Student: The target is a YwqK family antitoxin from Streptomyces: MSSMRRVDADDPDVDIDMGNRMLYQDELFTGEVAEYQGEQIVCLDVYLDGVRNGLSQMWYPDGAQKLKGTVVNGSALGEFLEWHPNGVLKSRKFFDDDIYSLKEESVWDEQGNLVREWRREDG

The starting binder is a nanobody: QVQLVETGGGLVQPGGSLRLSCTASGFFLYNQFMNWVRQAPGKGLEWLSGIHTFTDDIYYADSVKGRFTISRDNAKNTLYLQMNSLQPDDTAVYFCAKNKGAGPYGLGRIDKIHYWGQGTQVTVSS

Predicted starting complex, target first:
Amino acid sequence: MSSMRRVDADDPDVDIDMGNRMLYQDELFTGEVAEYQGEQIVCLDVYLDGVRNGLSQMWYPDGAQKLKGTVVNGSALGEFLEWHPNGVLKSRKFFDDDIYSLKEESVWDEQGNLVREWRREDG
Amino acid sequence: QVQLVETGGGLVQPGGSLRLSCTASGFFLYNQFMNWVRQAPGKGLEWLSGIHTFTDDIYYADSVKGRFTISRDNAKNTLYLQMNSLQPDDTAVYFCAKNKGAGPYGLGRIDKIHYWGQGTQVTVSS
Repeated sequence: MSSMRRVDADDPDVDIDMGNRMLYQDELFTGEVAEYQGEQIVCLDVYLDGVRNGLSQMWYPDGAQKLKGTVVNGSALGEFLEWHPNGVLKSRKFFDDDIYSLKEESVWDEQGNLVREWRREDG
Repeated sequence: QVQLVETGGGLVQPGGSLRLSCTASGFFLYNQFMNWVRQAPGKGLEWLSGIHTFTDDIYYADSVKGRFTISRDNAKNTLYLQMNSLQPDDTAVYFCAKNKGAGPYGLGRIDKIHYWGQGTQVTVSS
């Protein structure tokens, strides 16, 4: 198992080119880009050749998970999960693998009650 | 080619309203942290508002809170700024812009915003 290089988004060597691709030291970046609030990581995205591609995660400042899902070539694909600060599931979104658009969504309040549910009607 | 294009500026009387739009091309607006920033004549850049286009976390500078509303329509790849109760001090070029990463890192810090639109002029004058 290999580990990916991780860089801080605030690193002066991290930049974006005219095509909105992530660079590290003027080369297209492959690895993880992290963002912090103080010492606490709050965002982590995987990049392949400068484009988000892989795991996408966010955390609350206290370290609780906030968001987790997968990005392929800049677009959400499959399941994205979001949690309230109290750890209760806040939302589940599902993105279609052939058009990279939202197909299903469920939303819960902080007590775990379903508040909204929607599914794209298909053939 | 990545592009952000702002529209909806113009001349408005004090107390009036305008709605700015920002359409992205070359990338999907979804799951980005997007901002509105303005520059008044002869002044520096002032961050106004930001939104995470997935979580819908929304942030405002104190100077516009309660008067401006940021929103998005991911299907149209468009960001909006509804501006109400406009005053002469709101006269500026307004830009939409995106952060380097997807998160709200450096909220309100202009130097952490990396991609900018061309801007649209808003003039508030009687």

How does it sit?

Tutor: All structures and binding effects here are computed, not measured. Numbering runs sequentially along each chain, without an antibody scheme.

The nanobody lies mostly against the target's strands. In CDR1, Tyr30 touches target Phe95. In CDR2, His52 meets target Met58, Phe54 rests on target Leu67, Phe80, Lys93 and Phe95, and Asp57 pairs with target Lys66. CDR3 reaches target Asp10, Ile16 and Glu35.

Student: Verdict on the binder replacements Thr55Tyr and Ala102Arg?

Tutor: Strongly detrimental, as predicted. Thr55 only grazes the target, while the Ala102 backbone hydrogen-bonds to target Glu35. The variant has no reliable pose; the larger side chains may crowd the interface, but neither can be singled out. The start remains the current lead.

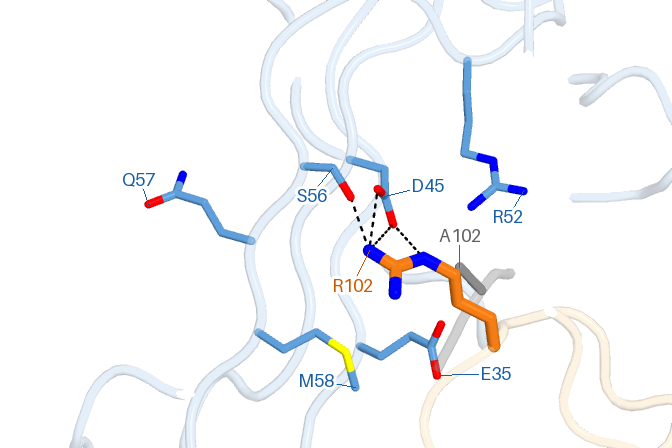
Ala102Arg near target Glu35 and Arg52, with the old side chain gray, the new one orange and target residues blue. Here and below, any dashes link polar atoms that lie close in one sampled model; the text goes by what most predictions agree on, which may be fewer bonds.

Student: Phe28Lys with Phe54Leu: keep or toss?

Tutor: Keep both; predicted binding improves. Phe28 skims target Ser75, whereas Lys28 lies against target Ile99. Leu54 retains target Leu67 and Phe80 but stops packing against Lys93 and Phe95, and binder Thr55 settles onto target Leu67. The smaller leucine may let CDR2 sit closer, though either replacement could be responsible.

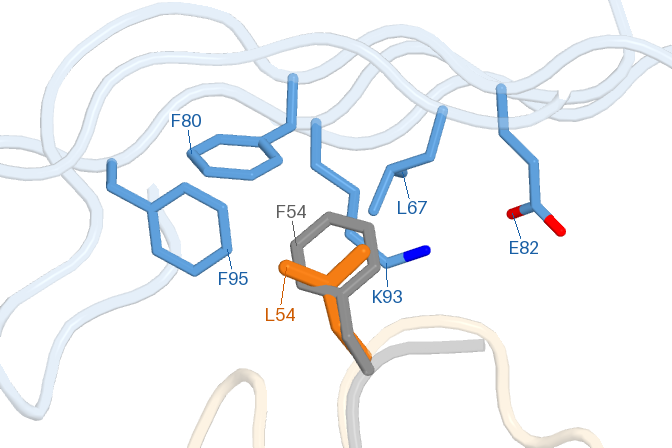
Phe54Leu beside target Leu67, Phe80 and Phe95.

Student: Do Tyr30Leu and Gly103Ser improve or worsen binding?

Tutor: They improve it in the prediction, and both join the current lead. Leu30 keeps the contact with target Phe95, and Ser103 adds packing to glycine's backbone bond with target Glu35. Binder Phe27 gains target Asn20, while binder Tyr105 shifts from target Asp10 toward Gln37 and Val42.

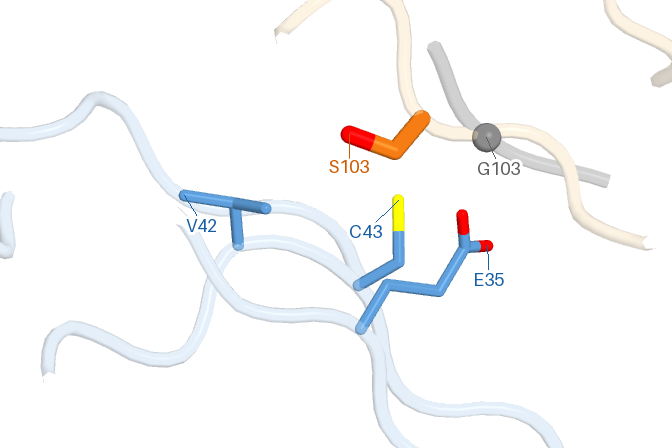
Gly103Ser beside target Glu35, Val42 and Cys43.

Student: Is the Ala102Ser, Tyr105Gly variant predicted to strengthen or weaken binding?

Tutor: Neither; predicted binding stays about the same, so it is set aside. Gly105 loses tyrosine's packing against target Gln37, Val42 and Pro61. Ser102 keeps the backbone bond to target Glu35 and adds a hydrogen bond to target Arg52, which may compensate.

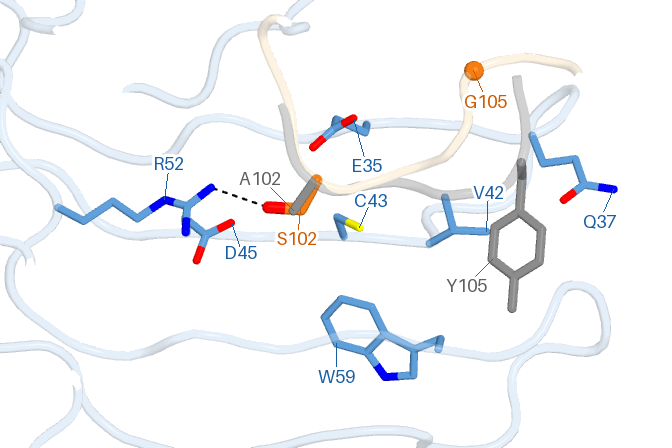
Ala102Ser and Tyr105Gly with target Glu35, Gln37, Val42 and Arg52.

Student: Does Lys100Asn with Ser103Lys improve binding?

Tutor: No, modelled binding worsens. Lys100 hydrogen-bonds to the backbone of target Val14 and lies along target Ile16, which the shorter asparagine hardly reaches. Lys103 also loses serine's hold on target Glu35. Both replacements are dropped.

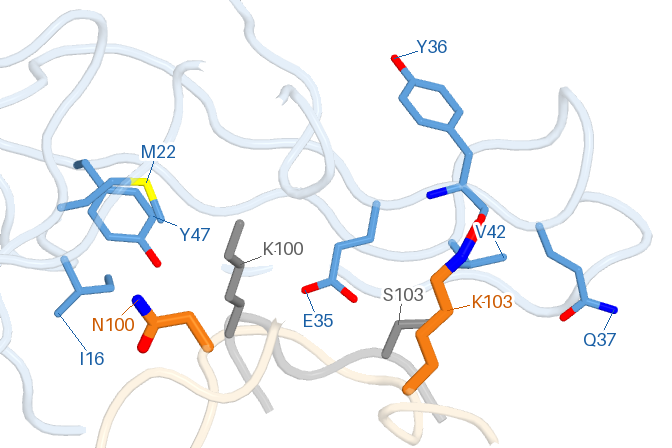
Lys100Asn and Ser103Lys with target Ile16, Met22 and Glu35.

Student: Verdict on His52Gln with Ser103Gly?

Tutor: Neutral by prediction, so the current lead stands. Glutamine touches target Met58 as histidine does. Gly103 gives up packing against target Glu35 but preserves the backbone bond, and binder Tyr105 swings back toward target Asp10.

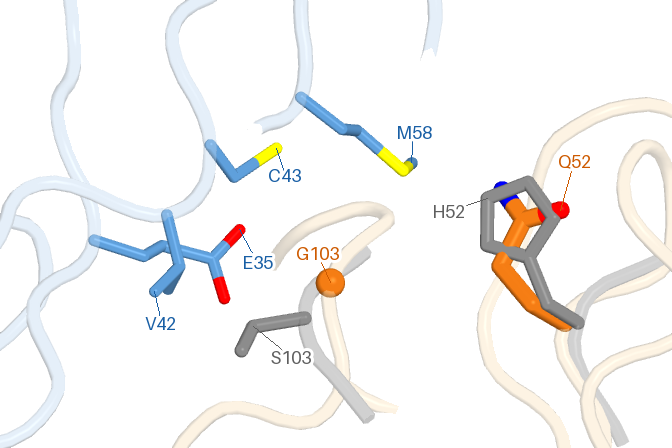
His52Gln and Ser103Gly with target Met58 and Glu35.

Student: Leu30Tyr: keep or toss, binding-wise?

Tutor: Toss; computed binding worsens. Both side chains touch target Phe95, but with tyrosine, binder Phe27 loses target Asn20. This isolated reversal supports leucine, perhaps because its smaller size seats CDR1 better.

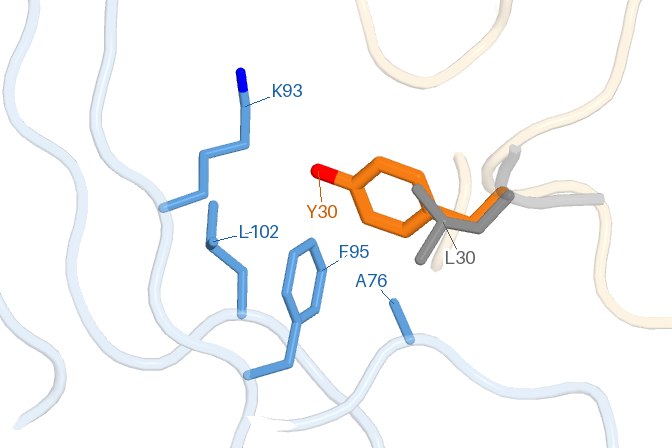
Leu30Tyr beside target Ala76, Lys93 and Phe95.

Student: Can you tell me whether Thr55Val with His114Ile improves or worsens binding?

Tutor: Neither; the prediction looks neutral, and the pair is not kept. Valine, shaped much like threonine, still meets target Leu67 and Glu82. Ile114 stays against target Ile16 but loses histidine's hydrogen bond to its backbone. Preserved packing may be enough here.

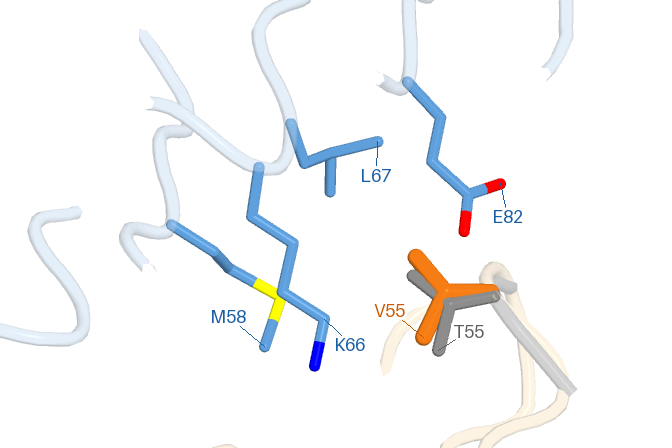
Thr55Val beside target Leu67 and Glu82.

Student: Is Asn31Phe predicted to strengthen or weaken binding?

Tutor: Neither; predicted binding hardly moves, so Asn31 stays. Phenylalanine keeps the backbone bond to target Arg52 and trades a hydrogen bond with target Ser56 for packing that extends to target Leu67, Val71 and Phe80. A broader contact need not be a better one.

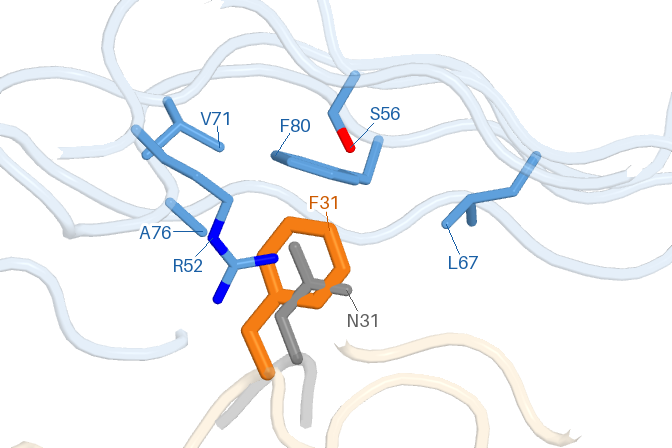
Asn31Phe among target Arg52, Ser56, Val71 and Phe80.

Student: Does Lys98His improve binding?

Tutor: No, it is expected to weaken binding. Lys98 hydrogen-bonds to target Asn20, which histidine only brushes. Lysine's long, flexible reach probably matters, and it stays.

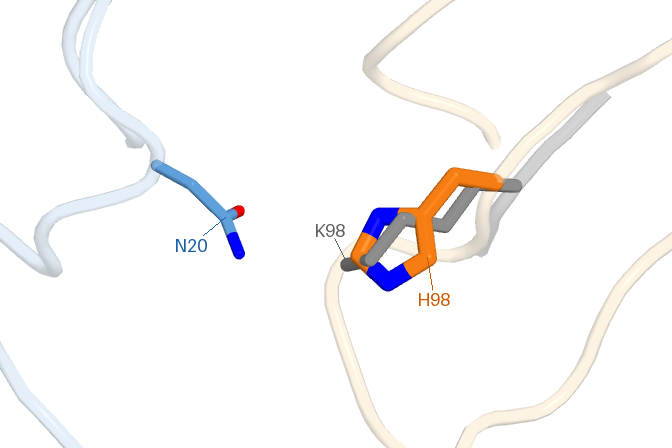
Lys98His beside target Asn20.

Student: Verdict on Ser103Lys alone?

Tutor: Predicted to be neutral, so serine remains. Lysine preserves the backbone bond and packing with target Glu35, adding contact with target Val42 and a bond to the backbone of target Tyr36. That points to Lys100Asn as the likelier liability in their earlier pairing.

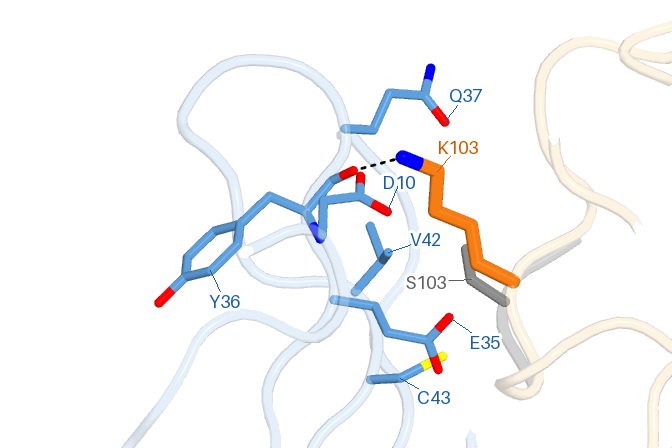
Ser103Lys beside target Glu35, Tyr36 and Val42.

Student: His52Asn: keep or toss?

Tutor: Toss; predicted binding worsens. Asparagine all but loses histidine's contact with target Met58, and binder Asn31 loses its bond to target Ser56. Since the longer glutamine maintains the methionine contact, reach seems more important than the ring.

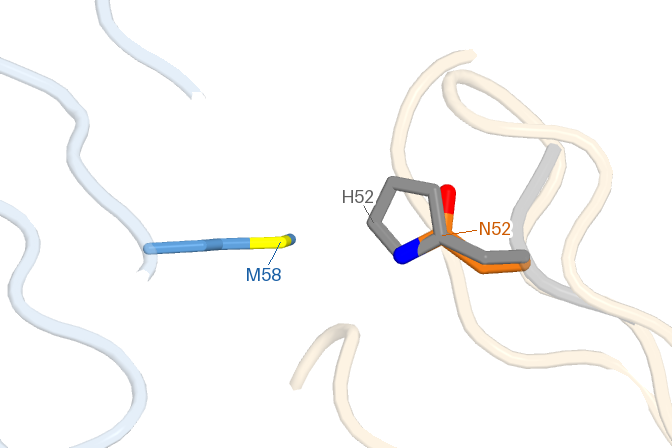
His52Asn beside target Met58.

Student: Do Asn31Asp and Asp57Lys improve or worsen binding?

Tutor: They worsen predicted binding greatly and are discarded. In the current lead, Asn31 bonds to target Arg52 and Ser56, and Asp57 forms a salt bridge with target Lys66. Lys57 might repel that lysine, but the variant has no dependable pose, and the two effects cannot be separated.

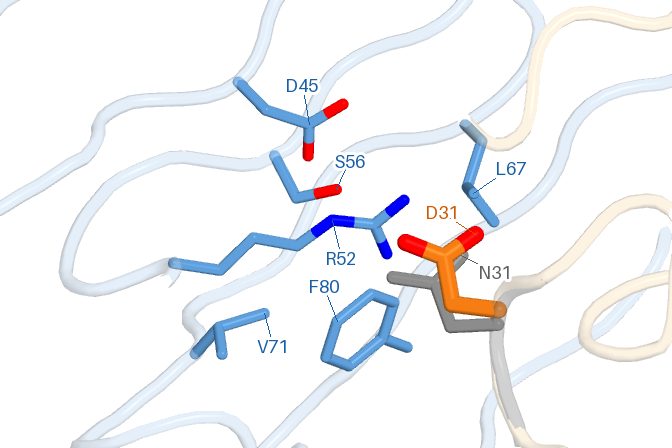
Asn31Asp, laid onto the earlier design's pose, near target Arg52 and Ser56.

Student: Is Thr55Tyr with Ser103Val predicted to strengthen or weaken binding?

Tutor: Predicted to weaken it sharply, so neither is kept. Tyr55 exchanges target Glu82 for Met58, which binder His52 no longer contacts. Val103 touches target Glu35 and Cys43 but lacks serine's backbone bond. Both variants containing Tyr55 fare very badly, suggesting crowding, although neither isolates it.

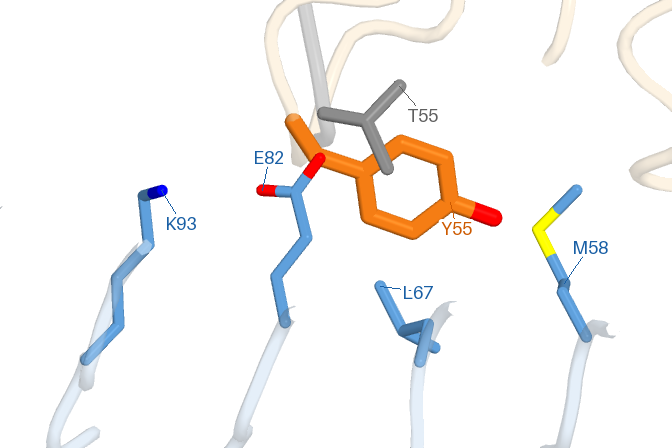
Thr55Tyr among target Met58, Leu67 and Glu82.

Student: Does Gly101Phe improve binding?

Tutor: Yes, modelled binding improves, and this becomes the current lead. Glycine scarcely meets the target, whereas phenylalanine nestles among target Ala9, Val14, Ile16, Met22, Val33 and Tyr47. Burying this hydrophobic patch plausibly outweighs losses elsewhere, including binder Leu54's contact with target Leu67.

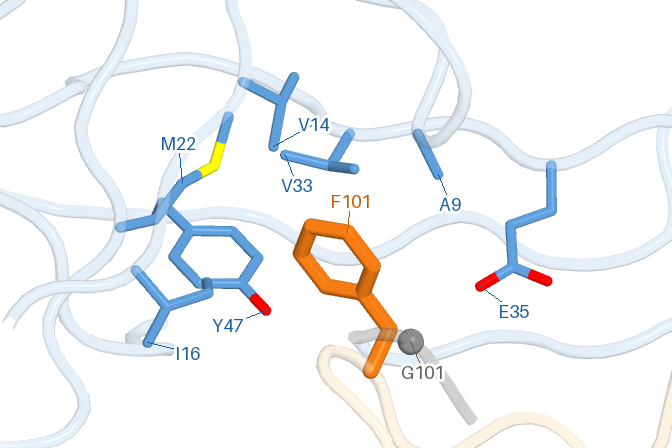
Gly101Phe among target Val14, Ile16, Met22, Val33 and Tyr47.

Student: Verdict on Asp57Asn with Arg109Leu?

Tutor: Neutral in the prediction, and not carried forward. Asn57 swaps salt bridges with target Lys66 and Lys90 for hydrogen bonds to target Glu82 and Lys90. Leu109 loses arginine's bridge to target Asp10. Relieved repulsion from target Glu82, and a new bridge between binder Asp56 and target Lys93, may offset those losses.

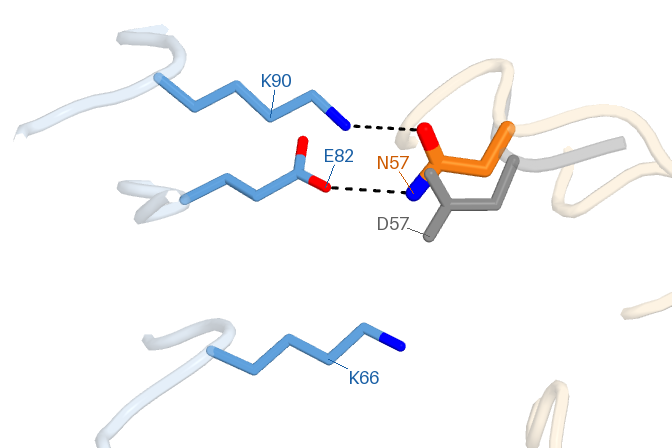
Asp57Asn beside target Lys66, Glu82 and Lys90.

Student: Phe101Trp with Pro104Asn: keep or toss?

Tutor: Toss; predicted binding is far worse. Tryptophan covers much of the same patch but trades target Tyr47 for Glu35, while Asn104 largely loses proline's packing against target Met58. Salt bridges from binder Arg109 to target Asp10 and binder Lys112 to target Glu35 also vanish. The larger ring, the loss of proline's rigidity, or both may distort CDR3.

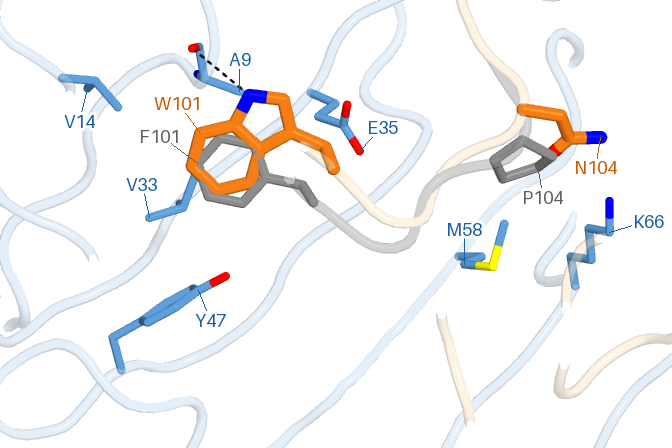
Phe101Trp and Pro104Asn with target Glu35, Tyr47 and Met58.

Student: Which design is best overall?

Tutor: The one carrying Phe28Lys, Tyr30Leu, Phe54Leu, Gly101Phe and Gly103Ser, which has a confidently modelled interface and is predicted to bind far better than the start: QVQLVETGGGLVQPGGSLRLSCTASGFKLLNQFMNWVRQAPGKGLEWLSGIHTLTDDIYYADSVKGRFTISRDNAKNTLYLQMNSLQPDDTAVYFCAKNKFASPYGLGRIDKIHYWGQGTQVTVSS

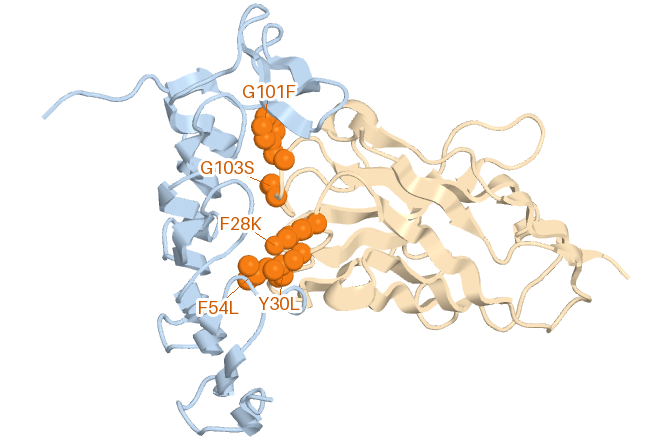
The final complex, with the target pale blue, the binder pale orange and side chains that differ from the start as orange spheres.

Student: What does this target want from a binder?

Tutor: The predictions favor hydrophobic side chains sized to their sites: Phe101 in the patch around target Ile16, Met22 and Tyr47, and Leu30 against target Phe95. Leu54 suits target Phe80 and Phe95, though its benefit is only seen alongside Lys28. His52 and Pro104 cover target Met58.

Around that packing, they favor long lysines at binder positions 98 and 100, reaching target Asn20 and Ile16, and a residue at 103 that maintains a hydrogen bond to target Glu35. Binder Tyr105 and the salt bridges from Asp57 and Arg109 look more negotiable when other contacts compensate.

They argue against shortening binder residues 52, 98 and probably 100, and against tyrosine at 30. On the less certain evidence of paired replacements, they also discourage bulk at 55 or 102, reversing the charge at 57, and enlarging Phe101 while removing Pro104.